# Nanobody mutations against the iron-sulfur cluster assembly protein CyaY

Target, CyaY: MNETEFHQLVDSQLERIEAAIDEAGADIDYETSGNVMTLEFDDGSQIIINRQEPMREIWLASKSGGYHFKSIDGEWICSKTGLELLTLLKQECDKHADEPIDWV

Starting nanobody, numbered sequentially along the chain: EVQLVESGGGLVQPGGSLRLSCAASGFTFSDAQIAWFRQAPGKEREFVAESDINGILYYGASVVGRFTMSRDDSKNTVYLQMNSLRAEDTAVYYCAAFVWYSNGIPGFYWGQGTLVTVSS

Structure prediction before any mutation:
């Protein structure tokens, strides 16, 4: 996967994350600056999602730990847990949020 | 200032052993997840080993059974013991840290790397 393809796939995945947050009506403030997407919760805690070009990976850090994902057959799969990125992200958002999130 | 400094790289014959060190400073070491990655010439950087914030160890499939990671919190240092080395283990080895701060914001940090060459 070349650099351009990597960034295009990551951009698409970040859009899916934004859409999921918006559709759920979740009280999560998301912002992307450069290679970093930040999700901020009411208590001031954050989930950080970072594109890591040298590995062609997406890295995610939450209060539970750090996770790294590779693109496998059109999905972003965590090399440590085997979970798909959006599935893992929803679980971590639930841990950070003050109120339950109604994921669509 | 967060710093990660790798050392212990060098030339070794196939079947040999090396021990890498990653000395860390500028953060609370016990709250960090530390990992080793490597990058062979012309390849993408790949996961090697990781110690999570609970001290649980993870290894990449290509190194499991041959590499052992450990950490010494009193020295703010992680180690990678590499045994039964093969030519395909030739790479620059990088230490990486996921660091959690009291304000709830994590940080990501890389070391400069140390070169390991496995050749007769």
């Amino acid at each position: 996967m070349n650099e351009t393809e990597f960034h295009q796939l990551v951009d698409s995945q970040l859009e899916r994350i934004e859409a999921a947050i918006d559709e759920a009506g979740a009280d999560i403030d998301y912002e992307t600056s450069g290679n970093v997407m930040t999700l901020e919760f009411d208590d001031g805690s954050q989930i950080i999602i970072n594109r890591q070009e040298p590995m062609r990976e997406i890295w995610l850090a939450s209060k539970s730990g750090g996770y790294h994902f590779k693109s496998i057959d059109g999905e972003w799969i965590c090399s440590k847990t085997g979970l798909e990125l959006l599935t893992l992200l929803k679980q971590e958002c639930d841990k950070h949020a003050d109120e339950p999130i109604d994921w669509v | 200032e967060v710093q990660l400094v790798e050392s212990g790289g060098g030339l070794v014959q196939p079947g040999g052993s090396l021990r890498l060190s990653c000395a860390a400073s500028g953060f609370t070491f016990s709250d960090a997840q530390i990992a080793w990655f490597r990058q062979a010439p012309g390849k993408e950087r790949e996961f090697v080993a990781e110690s999570d914030i609970n001290g649980i160890l993870y290894y990449g499939a290509s190194v499991v059974g041959r590499f052992t990671m450990s950490r010494d919190d009193s020295k703010n240092t992680v180690y990678l013991q590499m045994n039964s080395l093969r030519a395909e283990d030739t790479a620059v080895y990088y230490c990486a840290a996921f660091v959690w701060y009291s304000n709830g914001i994590p940080g990501f940090y890389w070391g400069q790397g140390t070169l390991v060459t496995v050749s007769s």

Nothing here was measured: every structure and every effect on binding is a computed prediction.

## Round 1: L57T/I105H

Set against the starting design, the L57T/I105H variant is predicted to bind CyaY more strongly. In the binder's CDR3, I105 only rests against target Q46. Histidine keeps that contact and adds hydrogen bonds to Q46 and the backbone of target G44, while binder P106 also reaches Q46. Position 57, in CDR2, makes no lasting contact as either residue. A polar ring meeting a polar strand is the likelier explanation, though the mutations are not separated. Both are carried forward as the parent, the best design so far.

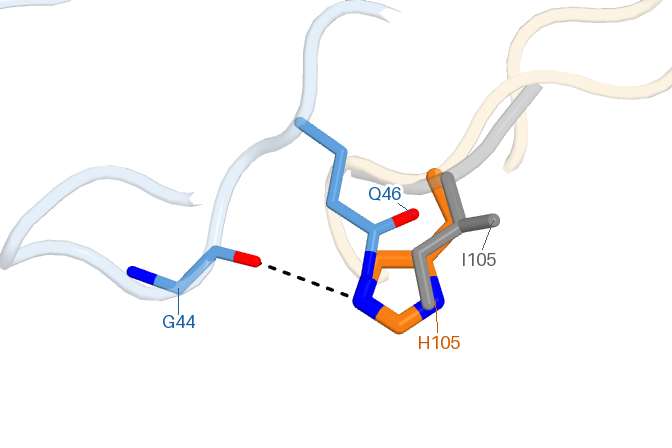
I105H beside target G44 and Q46, with the old side chain gray, the new one orange and target residues blue. In every panel, a dashed line is a polar contact in that particular model; a bond that most other predictions lack is treated as absent in the text.

## Round 2: F98S/W100Y

For F98S/W100Y, predicted binding falls sharply. In the parent's CDR3, F98 lies against target A61, G65 and G66, and W100 against target S62, K63 and H96. Both side chains shrink and become more polar, but the variant cannot be placed reliably, so we can neither trace its contacts nor divide the blame.

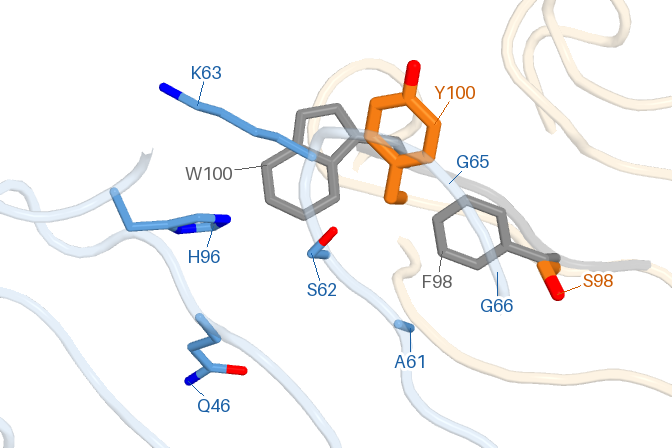
F98S/W100Y laid onto the parent's pose, near target A61, S62, K63, G65 and G66.

## Round 3: P106F

P106F in the binder weakens predicted binding. This CDR3 proline nestles among target Q46, I48 and A61, whereas phenylalanine keeps only A61, and binder F98 and W100 shift their contacts. I suspect the compact proline both fits this surface and holds the loop in shape.

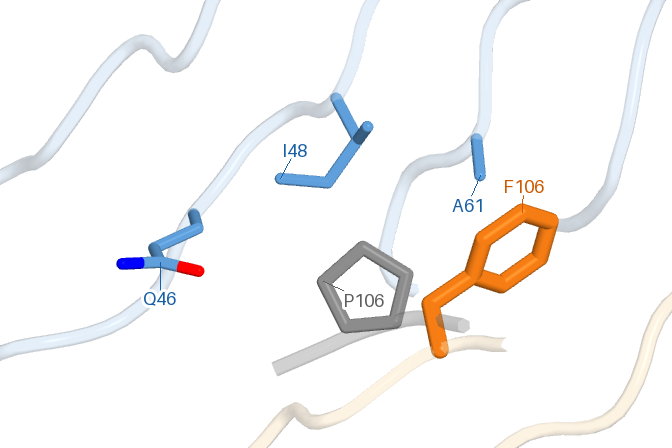
P106F with target Q46, I48 and A61.

## Round 4: F98R

The prediction for F98R is strongly unfavorable. No dependable pose emerges to compare with the phenylalanine's contacts at target A61, G65 and G66. That patch offers mostly backbone and a methyl group, so a long, charged side chain may be hard to accommodate.

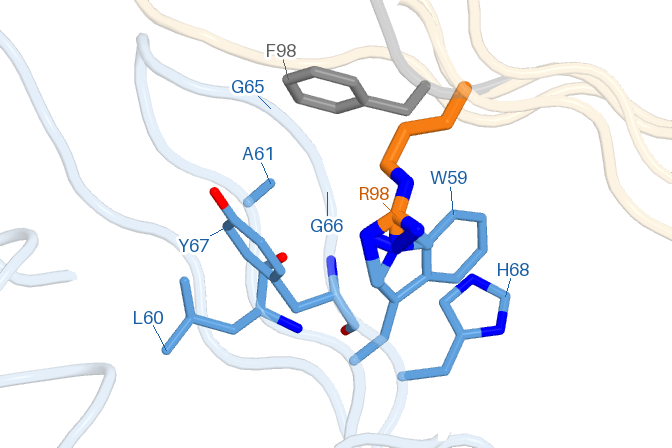
F98R near target W59, A61, G65, G66 and H68.

## Round 5: E50D

E50D is probably a much worse binder, by the prediction. The CDR2 glutamate forms a hydrogen bond to target H68 and a salt bridge with target K80. Aspartate, one methylene shorter, keeps the salt bridge but loses H68. Charge alone appears insufficient here, and reach seems to matter too.

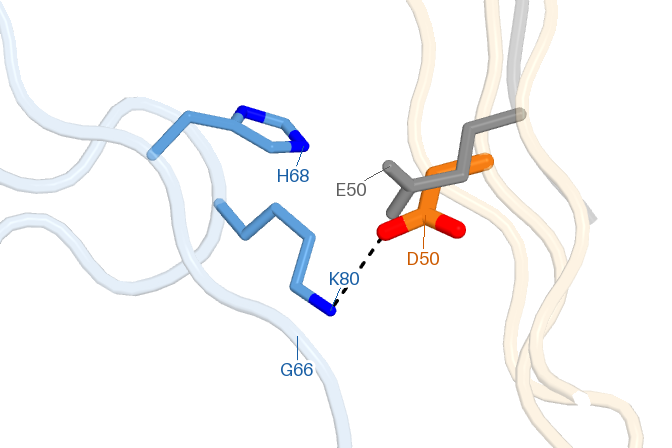
E50D with target G66, H68 and K80.

## Round 6: N103R/F108V

Compared with the parent, N103R/F108V is a far weaker binder in the model. Both positions are in CDR3. N103 only grazes target G44, and arginine finds no stable partner. F108 covers target W59, L60 and A61, while valine reaches only W59. The backbone hydrogen bond between binder G104 and target Q46 also disappears. Lost hydrophobic coverage is a plausible cause, but the arginine may contribute.

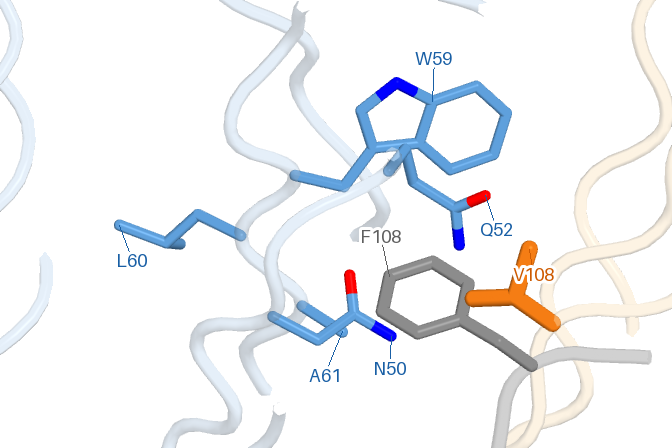
F108V with target N50, Q52, W59, L60 and A61.

## Round 7: E50D/W100T

With E50D/W100T, computed binding drops steeply. Binder D50 again holds target K80 without H68. Threonine merely brushes target S62, where the tryptophan lay across S62, K63 and H96, and binder G104 and H105 both lose their hydrogen bonds to target Q46. Since E50D is very costly alone, we cannot tell how much W100T adds.

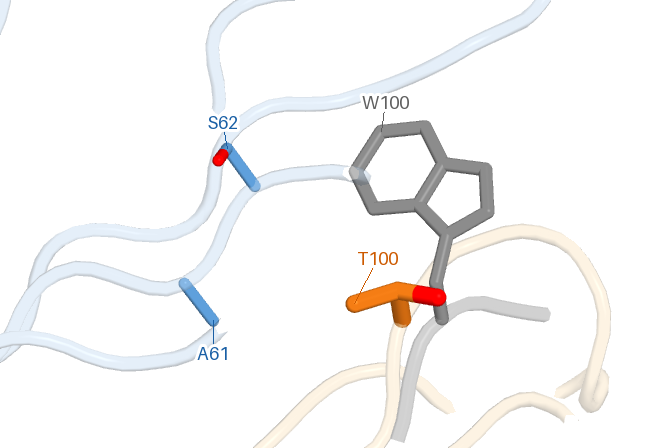
W100T near target A61 and S62, with the parent laid onto the variant's pose.

## Round 8: P106Y

Placing P106Y in the binder lowers predicted affinity. Tyrosine keeps the proline's contacts with target Q46, I48 and A61, extends to S62 and K63, and hydrogen-bonds to the backbones of Q46 and K63. These gains do not explain the result. As with P106F, binder F98 loses target A61 and G65, suggesting that a large ring in place of proline disturbs the rest of the loop.

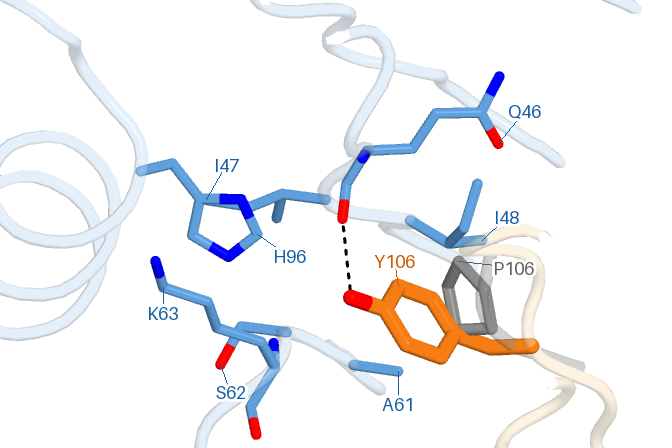
P106Y among target Q46, I48, A61, S62 and K63.

## Round 9: I53R

For I53R, the computed verdict is favorable. The CDR2 isoleucine hardly reaches target S64, whereas arginine hydrogen-bonds to the backbone of target K63. Binder W100 also resettles, leaving target K63 and H96 for G65 and a hydrogen bond to the S62 backbone. A long hydrogen-bond donor seems well suited to the exposed carbonyls of this target loop. I53R joins the parent.

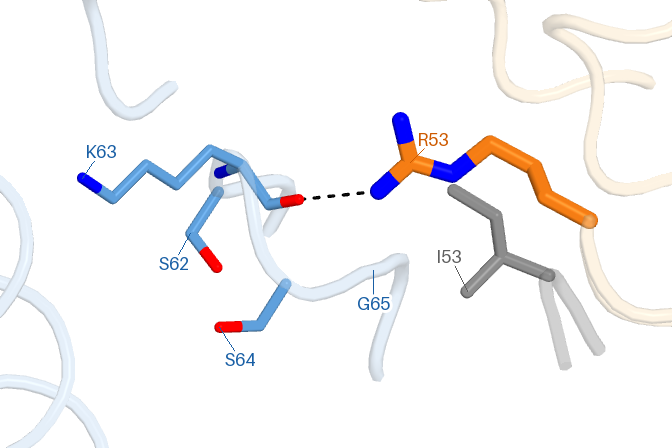
I53R beside target S62, K63, S64 and G65.

## Round 10: N54R

N54R is probably a neutral change for modelled binding. Neither asparagine nor arginine at this CDR2 position engages the target consistently, so the added charge presumably has little to act on. Binder F108 picks up target I48 and A61 without evident benefit, and the parent keeps N54.

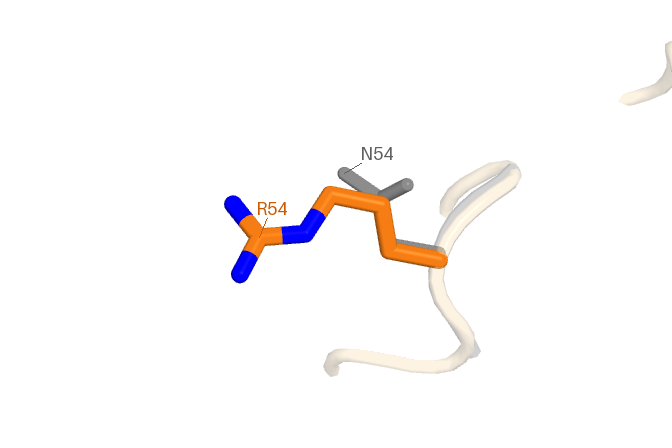
N54R, with no target residue close enough to be drawn.

## Round 11: N103L

Next to the parent, the N103L variant is predicted to be a weaker binder. The asparagine skims target G44 and S45, and leucine does little more, just reaching Q46 as well. Meanwhile binder H105 loses its hydrogen bond to Q46. A hydrophobic side chain probably gains little at this polar edge and may unsettle its neighbors.

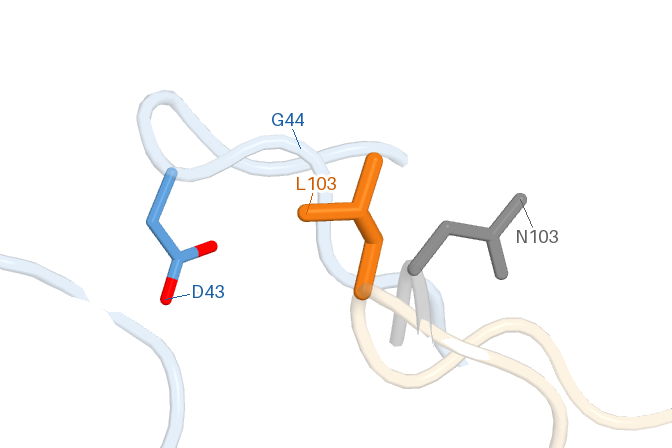
N103L near target D43 and G44.

## Round 12: W100E

For W100E, the expected strength of binding shrinks greatly. The tryptophan hydrogen-bonds to the backbone of target S62 and lies over S62, G65 and G66. Glutamate touches only target K63, with no salt bridge, and binder W110 loses its hydrogen bond to target Q52. This single mutation suggests that the glycine-rich stretch suits a broad ring that can also donate a hydrogen bond.

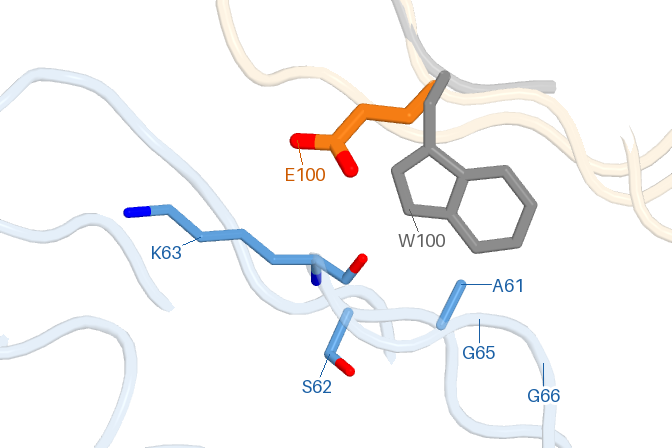
W100E with target A61, S62, K63, G65 and G66.

## Round 13: F108W

F108W in the binder greatly weakens predicted binding. In this parent, the phenylalanine sits against target N50, but the tryptophan variant has no trustworthy pose to inspect. The larger ring may not fit against the target's sheet. Taken with the valine in round 6, this hints at a narrow size preference.

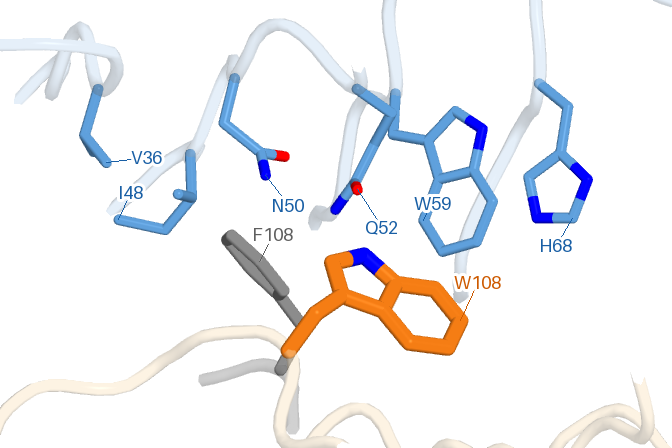
F108W near target I48, N50, Q52 and W59.

## Round 14: R53K/N103G

R53K/N103G comes out unfavorable in the prediction. Lysine preserves the arginine's hydrogen bond to the target K63 backbone, and glycine stays at the fringe of target G44 and S45, as asparagine did. Binder F98 loses target A61, but the contacts give no clear explanation. Either a less effective donor at 53 or a more flexible CDR3 could be responsible.

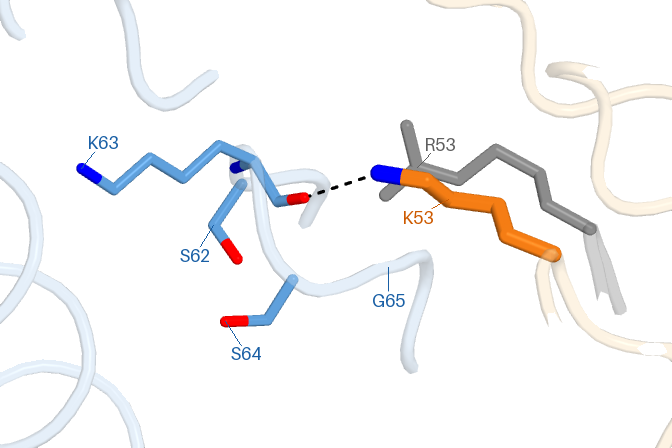
R53K beside target S62, K63, S64 and G65.

## Round 15: H105S

H105S is predicted to make a much poorer binder. Serine loses the histidine's hydrogen bonds to target G44 and Q46 and only just reaches Q46. The neighboring backbone bond from binder G104 to Q46 goes too. Polarity alone is apparently not enough: the histidine seems to have the reach to fasten this part of CDR3 to the strand.

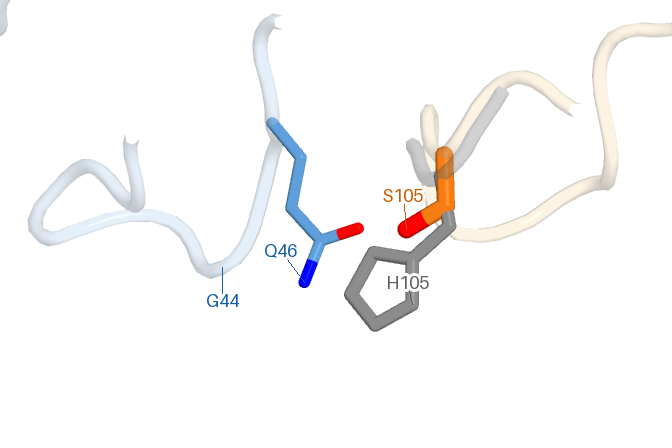
H105S with target G44 and Q46.

## Round 16: F98T

Set against the parent, F98T is a stronger binder in the prediction. The phenylalanine contacts target W59, A61, G66 and H68, while threonine scarcely meets A61. Binder F108, however, gains target I48, L60 and A61. A small, branched residue may let CDR3 settle more comfortably, although F108 made the same gains with W100E, so they cannot be the whole explanation. Position 98 evidently needs no aromatic ring, and the loss with F98S/W100Y could reflect the tyrosine, a difference between serine and threonine, or the earlier parent. F98T is kept.

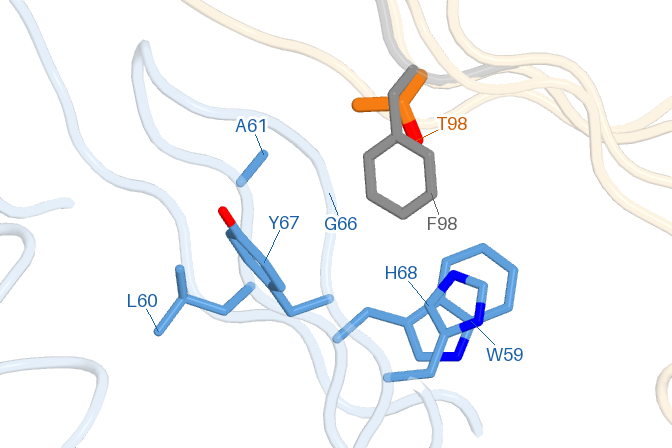
F98T near target W59, A61, G66 and H68.

## What CyaY asks of a binder

The best design carries I53R/L57T/F98T/I105H. It is predicted to bind far better than the starting nanobody, with a confidently modelled interface.

Final sequence: EVQLVESGGGLVQPGGSLRLSCAASGFTFSDAQIAWFRQAPGKEREFVAESDRNGITYYGASVVGRFTMSRDDSKNTVYLQMNSLRAEDTAVYYCAATVWYSNGHPGFYWGQGTLVTVSS

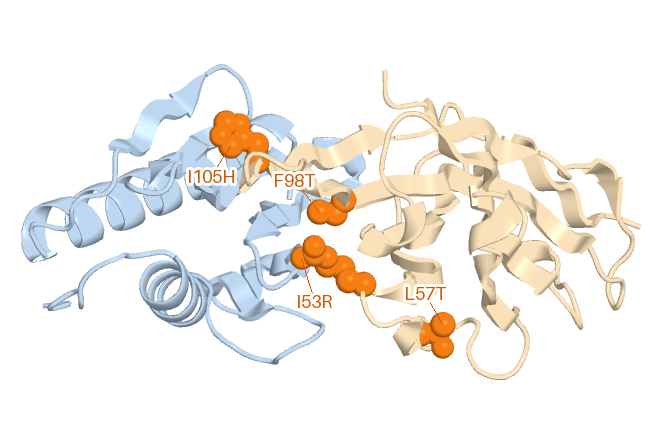
The final complex, with CyaY pale blue, the nanobody pale orange and the side chains at I53R/L57T/F98T/I105H as orange spheres.

The predictions favor a hydrophobic center with hydrogen bonds around it. Binder F108 covers target I48, N50, W59, L60 and A61, with the compact P106 beside it and a small threonine preferred at 98. Framework residues F37 and W110 lie against target M55 and W59, and binder R45 pairs with the backbone of target P54, though none of these was varied.

Around that center, the predictions favor histidine at binder position 105 for target G44 and Q46, supported by the backbone of binder G104. They favor tryptophan at 100 and arginine at 53 for the backbone of the target's S62 to G65 stretch. At 50 they prefer glutamate to aspartate opposite target K80, although the final model no longer shows its bond to H68.

They argue against aromatic rings at 106, tryptophan at 108, arginine at 98, glutamate at 100 and serine at 105. No variant that replaces N103 improves on its parent, while position 54 tolerates arginine without gain. Extra contacts alone are a poor guide to predicted binding here, so judge each side chain also by what happens to the rest of CDR3.